Q: How can a nanobody grip a surface made mostly of strands, where charged side chains that prefer water lie beside nonpolar ones that prefer burial? The target is the Tol-pal system-associated acyl-CoA thioesterase from Alphaproteobacteria.

Target sequence: MLHRFECRVYYDEVDFGGIVYYANYLKYIERARTEYVRDLGVDQTVLKDQGLVFAVKKLDADYLRPAKFDDVIRVETGLSAVTGARFFMEQNIWRKDEHLFACAVTIVCLTDLGKPARIPAEIRRKLQKNCA

Starting nanobody: QVQLVETGGGLVQAGGSLRLSCAASGSTFSIYTMGWFRQAPGKEREFVATITASGWFTYYADSVKGRFTISRDNGKNMVYLQMHSLKPEDTAIYYCAASQSFRGTRISGVDYWGQGTQVTVSS

Structure prediction before any mutation:
């Protein structure tokens, strides 16, 4: 089932024309991913204590229509695949029924030194259980 | 290498329904966003519907929203386009397409095309 996260577009996220600056879409989907993994019972502070972090490796994004100041937007997130060191998500942003943004995201598990590491087994199991 | 074969085209009266099928062969079907495009005589090929590799998301051209439904069966390597409330304007050759791009809605992003199947909607 797709995860849903709502937020409001605030004034500091828009440019002079009143539309969201393109980089801020990445913040919206990041917040949605944070809440998604939290809802799966993944505690990222425990991951950090083990010297590990999740980082974005790749994004494939389409900007379809602008979000505007004071819009309420909905981020939909689905987990499409999980490997030993990576997981892949598909994320879309909507305003009501209007499609604003689409993104495929690759996330990698890294050590403190920035090297690829295996996702801990407990966490990988939780991700796999919710994978398409 | 992916090979795509469409079936299910034909002649139907306005208001009718058809279901198109696309059989894919070759390895790695499950990594592709799959879709349907169409080309009417004298017009450019246009996006109709796509479905992501995972099946989480579908995308539709405005002209077909609410009337067409795309689906996929990764176990059988099949993609379907269920068409309802057909109009003469839907008359075209319908092509199955496979793309590694996420939304798969642009012709330039299509990696593999089928041979096409004719749909003719009479008034």
């Amino acid at each position: 089932m797709l995860h849903r996260f709502e937020c409001r577009v605030y004034y500091d996220e828009v440019d002079f024309g009143g539309i969201v600056y393109y980089a801020n879409y990445l913040k919206y989907i990041e917040r949605a991913r944070t809440e998604y993994v939290r809802d799966l019972g993944v505690d990222q502070t425990v991951l950090k204590d083990q010297g590990l972090v999740f980082a974005v490796k790749k994004l494939d994004a389409d900007y379809l229509r602008p979000a505007k100041f004071d819009d309420v937007i909905r981020v939909e997130t689905g987990l499409s695949a999980v490997t030993g060191a990576r997981f892949f998500m598909e994320q879309n942003i909507w305003r009501k029924d209007e499609h604003l943004f689409a993104c495929a995201v690759t996330i990698v598990c890294l050590t403190d030194l920035g090297k690829p590491a295996r996702i801990p087994a407990e966490i990988r199991r939780k991700l796999q259980k919710n994978c398409a | 290498q992916v090979q795509l074969v469409e079936t299910g085209g034909g002649l139907v009266q306005a208001g009718g329904s058809l279901r198109l099928s696309c059989a894919a062969s070759g390895s790695t079907f499950s990594i592709y966003t799959m879709g349907w495009f169409r080309q009417a005589p004298g017009k450019e090929r246009e996006f109709v519907a796509t479905i992501t590799a995972s099946g989480w998301f579908t995308y539709y051209a405005d002209s077909v929203k609410g009337r067409f439904t795309i689906s996929r069966d990764n176990g059988k390597n099949m993609v379907y386009l269920q068409m309802h409330s057909l109009k003469p304007e839907d008359t075209a050759i319908y092509y199955c397409a496979a793309s590694q791009s996420f939304r798969g809605t642009r012709i330039s992003g299509v990696d593999y095309w089928g041979q096409g199947t004719q749909v003719t909607v009479s008034s």

A: Any polar group it covers needs a partner in place of water, and its binding loops, the CDRs, must fit the surface. All structures and outcomes here are computed predictions, plausible but never measured. Numbering is sequential along each chain and follows no antibody scheme.

Q: What does the swap W56V in CDR2 do?

A: It is predicted to be damaging. Binder Trp56 lies against target Met1, Leu2, Gly78, Leu79 and Ala132, and hydrogen-bonds to the Leu79 backbone. The variant has no reliable placement, but valine is probably too small to cover that patch.

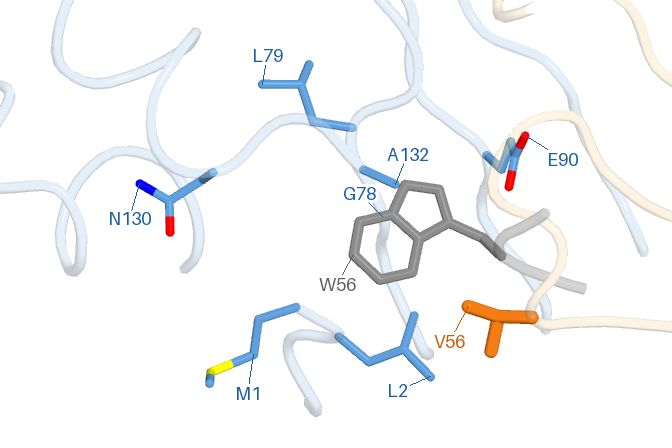
W56V near target Leu2, Leu79 and Ala132, with the old side chain gray, the new one orange and target residues blue. Each close-up shows one of several predicted models, with close polar atoms joined by dashes; some don't hold up in repeat predictions, and the text doesn't count them.

Q: What about F57H in CDR2, with S101R and R103W in CDR3?

A: This variant is predicted to bind worse. In the parent sequence, Phe57 touches target Leu2, Glu76, Glu90 and Asn92, Ser101 grazes target Asp60, and Arg103 forms a salt bridge with target Asp62. Tryptophan cannot keep that charge pair, but the new contacts are uncertain and no swap can be singled out.

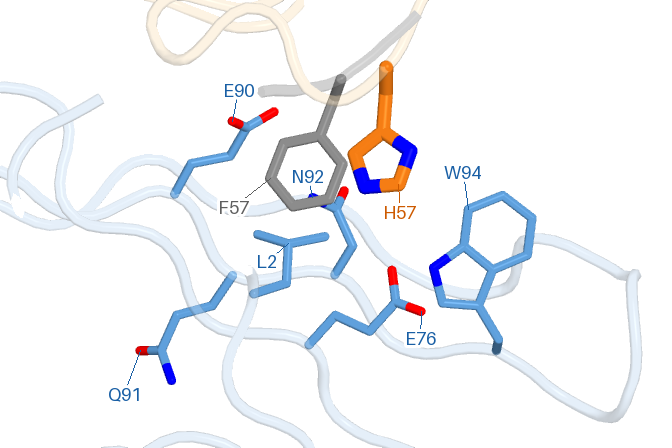
F57H beside target Leu2, Glu76, Glu90 and Asn92.

Q: And S54Y, W56I and F102E together?

A: Binding becomes less likely, by the model, and no clear pose emerges. Binder Ser54 originally hydrogen-bonds to target Glu90, while Phe102 rests on target Glu90, Ala102, Cys103 and Ala104. A glutamate there may be repelled by nearby acids, and losing the Trp56 ring may also matter.

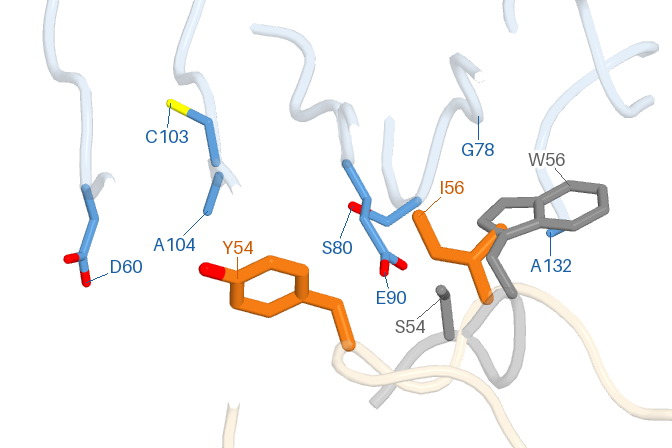
W56I and S54Y near target Gly78, Ser80 and Glu90.

Q: How does a step combining S30R, F102T and G109D fare?

A: It is predicted to be advantageous and becomes the parent sequence. In CDR1, Arg30 hydrogen-bonds to the backbone of target Ala132, where serine has no lasting contact. Binder Thr102 keeps the backbone bond to target Asp60 and adds a hydrogen bond to the Cys103 backbone, so a small polar side chain seems to suit these strands. Binder position 109 makes no steady contact either way.

Elsewhere, binder Ile31 meets target Phe88, and the backbones of binder Ala53 and Ser54 bond to target Glu90. Binder Trp56 loses its Gly78 contact and Leu79 bond, and Phe57 leaves target Glu76. The gain belongs to the swaps as a group.

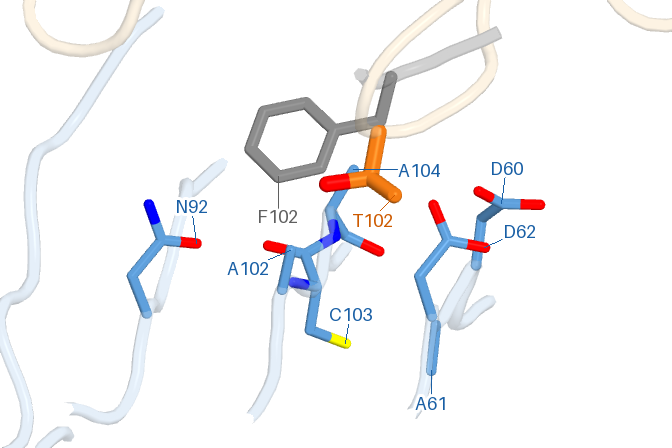
F102T among target Asp60, Asp62, Cys103 and Ala104.

Q: What happens with T52V, Y59F and S101R?

A: They are predicted to be tolerated, with about the same result, so the parent sequence stays. Val52 touches target Glu90 but lacks threonine's hydrogen bond to it. Phe59 leans on target His99 as tyrosine does, and Arg101 gains a salt bridge with target Asp60. The loss and gain may cancel.

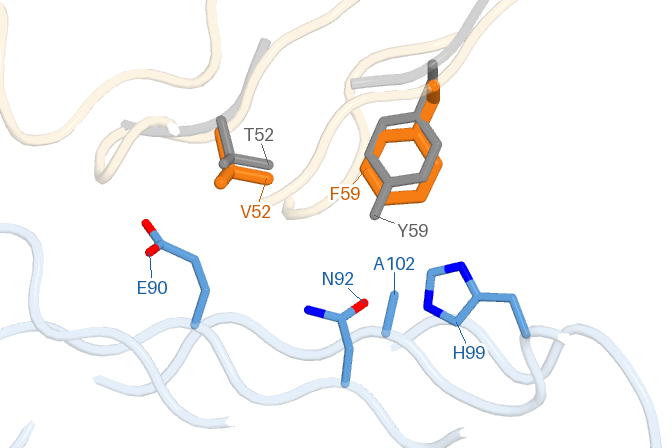
Y59F and T52V near target Glu90, Asn92 and His99.

Q: How about F57H, Y59R and T102F?

A: This set is predicted to be very damaging, leaving no dependable pose. It replaces the rings lying on target Leu2, Asn92 and His99 with more polar groups, and removes the threonine that bonds to target Cys103. Any of these could contribute.

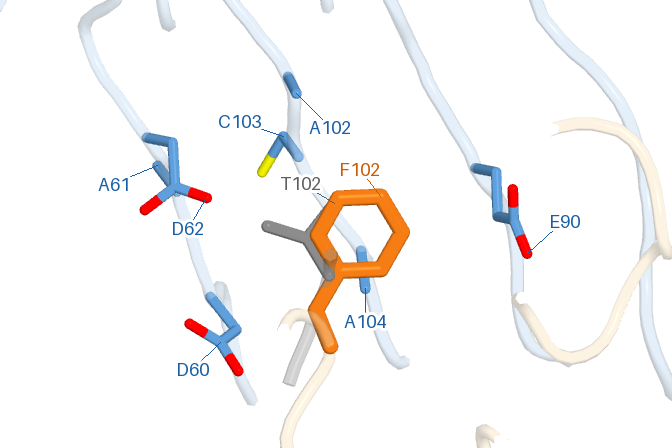
T102F beside target Asp60, Asp62 and Cys103.

Q: And T52I, Y59N and T102E?

A: The model makes binding far less likely and cannot place the variant with confidence. The side chains bonding to target Glu90 and Cys103 are gone, as is the ring on target His99. Binder Glu102 might also be repelled by target Asp60 and Asp62.

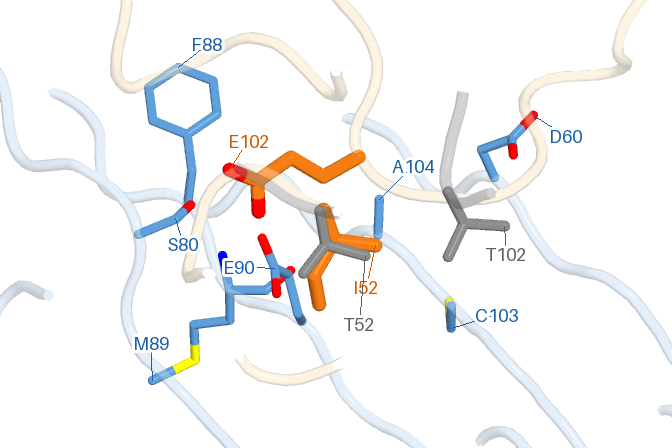
T102E and T52I laid onto the parent sequence's pose, near target Asp60, Glu90 and Cys103.

Q: What does T52Y do alone?

A: Predicted binding is far worse. Binder Thr52 sits against target Glu90 and hydrogen-bonds to it. Tyrosine's contacts are unresolved, but since valine is tolerated here alongside other swaps, excess bulk is a likelier cause than the lost bond.

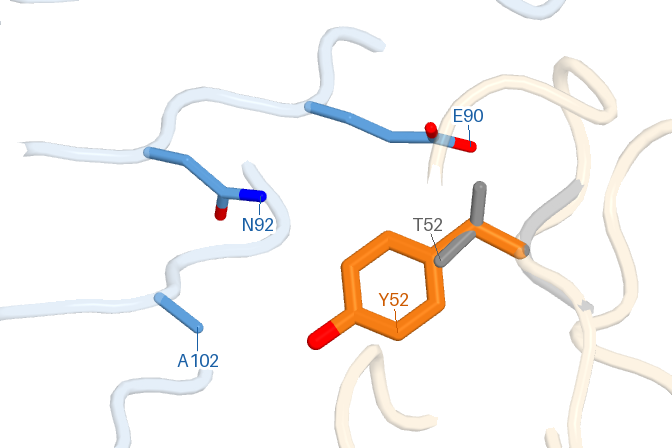
T52Y laid onto the parent sequence's pose, beside target Glu90, Asn92 and Ala102.

Q: What follows from F57Y, S101F and T102F?

A: This variant is much less likely to bind, by the model, and its position is uncertain. Binder position 57, on target Leu2 and Asn92, gains a hydroxyl, while large rings replace small CDR3 residues near target Asp60. Crowding and loss of the bond to target Cys103 are plausible causes.

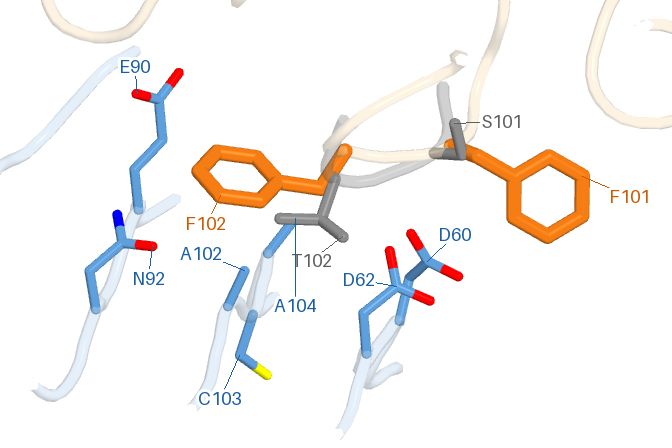
T102F and S101F near target Asp60, Asp62 and Cys103.

Q: And F57Y by itself?

A: It is predicted to bind far better and is carried forward. Where Phe57 touches target Leu2 and Asn92, Tyr57 lies on Asn92 and Trp94 and hydrogen-bonds to Glu76. The hydroxyl apparently gives that acid a partner while the ring still packs. This points to the CDR3 swaps as the trouble in the previous step.

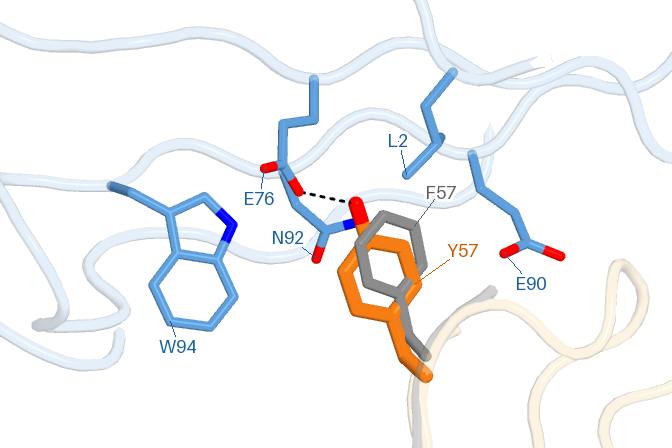
F57Y among target Glu76, Asn92 and Trp94.

Q: What of Y57L, Y59H and R103M?

A: Together they are predicted to be severely damaging, with no trustworthy pose. Leucine cannot hydrogen-bond to target Glu76, methionine cannot form the salt bridge with target Asp62, and histidine alters the ring facing target His99. The lost polar pairings probably matter.

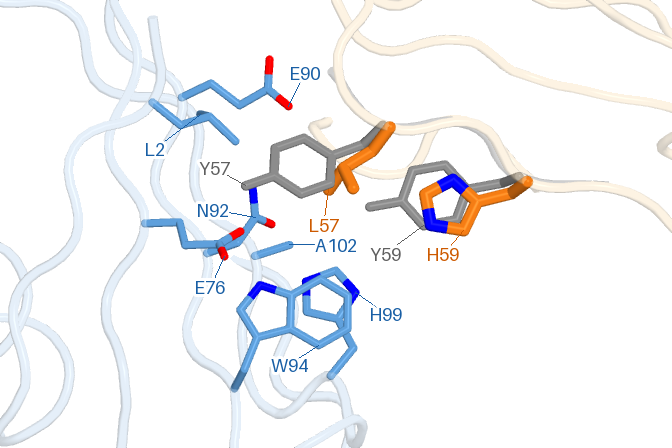
Y57L and Y59H near target Glu76, Trp94 and His99.

Q: How do I31R, A53L and S101D fare?

A: Far worse binding is predicted, and the new contacts are unknown. Arginine puts a charge where binder Ile31 meets target Phe88, leucine adds bulk where the Ala53 backbone bonds to target Glu90, and aspartate brings an acid near target Asp60. Each is a possible mismatch.

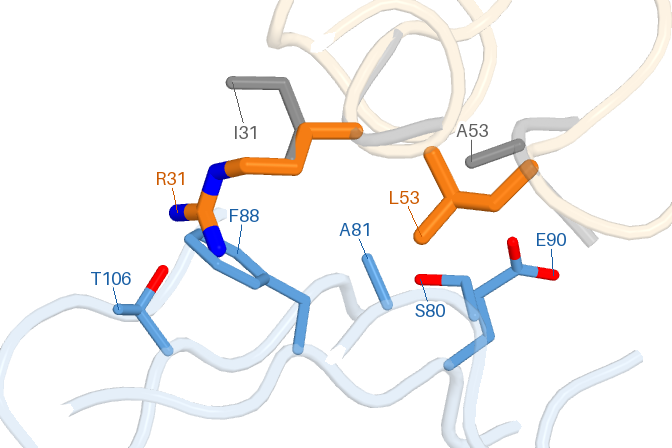
I31R and A53L laid onto the parent sequence's pose, near target Phe88 and Glu90.

Q: What about S54G, Q100E and D111N?

A: This step is predicted to be advantageous, and all three swaps join the parent sequence. Binder Gln100 only brushes target Lys58 and Ala104, whereas Glu100 forms a salt bridge with Lys58. Gly54 gives up serine's contact with target Ser80 and side-chain bond to Glu90 but keeps the backbone bond, and binder Trp56 settles against target Leu79 and Glu90. Binder position 111 has no stable contact before or after. The charge pair or the closer CDR2 fit could explain the gain.

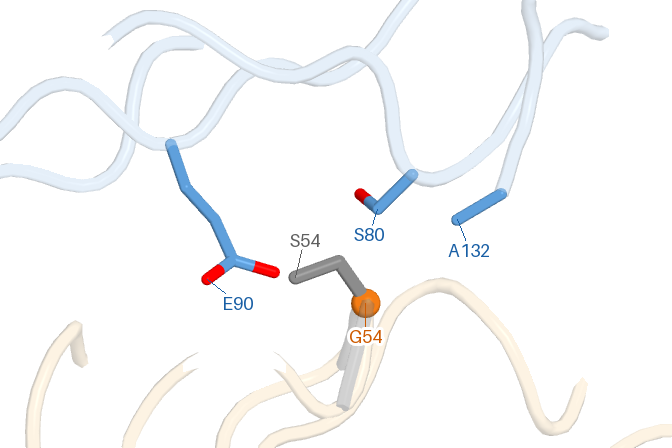
S54G beside target Ser80, Glu90 and Ala132.

Q: And R30L, R103I and R106F?

A: The result is much less likely to bind, by the model. Leu30 touches target Ala81 instead of bonding to Ala132. Ile103 still meets target Leu64 and Ala102 but loses the Asp62 salt bridge, and Phe106 lacks arginine's glancing contact with that acid. Binder Thr102 gains a hydrogen bond to Asp62, while Trp56 and Tyr59 lose their packing on target Leu79 and His99. Removing positive charge near an acidic surface probably hurts.

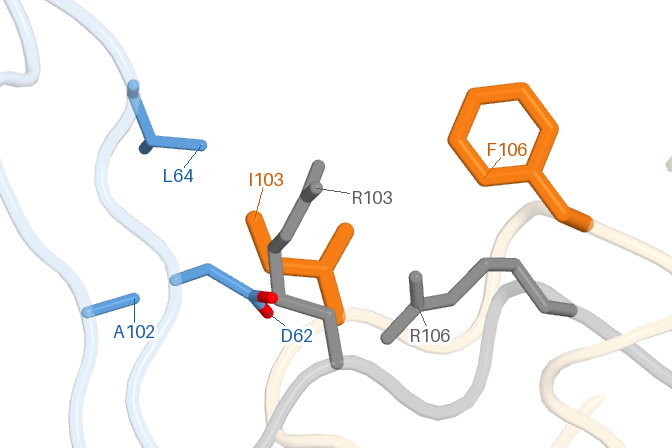
R103I and R106F near target Asp62, Leu64 and Ala102.

Q: What does S101I do?

A: It is predicted to bind worse. Ile101 presses on target Asp60, which serine hardly reaches, but neighbouring Thr102 loses its bond to target Cys103 and its packing on Asp62 and Ala104. The branched side chain seems to displace that neighbour.

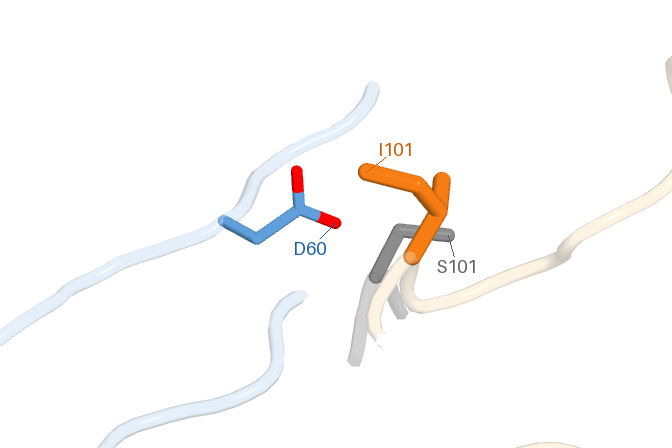
S101I beside target Asp60.

Q: Which design comes out best overall?

A: The one carrying S30R, S54G, F57Y, Q100E, F102T, G109D and D111N. It is predicted to bind far better than the start, with a confidently modelled interface.

Final sequence: QVQLVETGGGLVQAGGSLRLSCAASGSTFRIYTMGWFRQAPGKEREFVATITAGGWYTYYADSVKGRFTISRDNGKNMVYLQMHSLKPEDTAIYYCAASESTRGTRISDVNYWGQGTQVTVSS

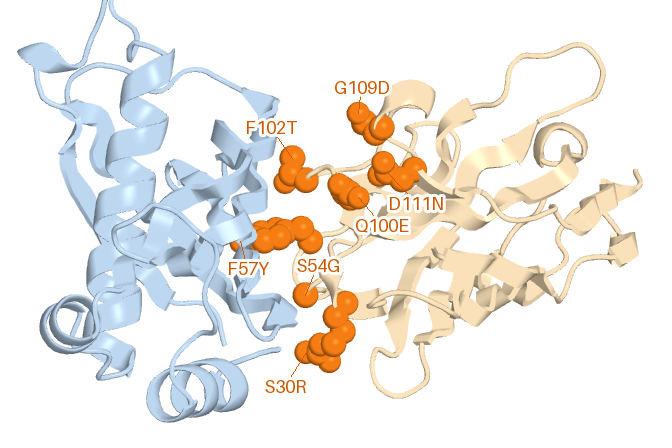
The whole final complex, with the target pale blue, the binder pale orange and side chains that differ from the start as orange spheres.

Q: What does this target want from a binder?

A: The predictions favor aromatic packing combined with partners for the target's polar groups. In CDR2, single swaps support a broad Trp56 and a Tyr57 that reaches target Glu76. The preferred design also keeps a ring at 59 against target His99 and small residues at 52 to 54 around target Glu90.

With support only from combined swaps, CDR3 favors Glu100 for target Lys58, Thr102 for the Cys103 backbone and Arg103 for Asp62. In CDR1, Arg30 and Ile31 meet target Ala132 and Phe88. The predictions argue against bulk at binder position 52, a small side chain at 56 and isoleucine at 101, and, less directly, against large or acidic residues at 102 or nonpolar replacements for the interface arginines.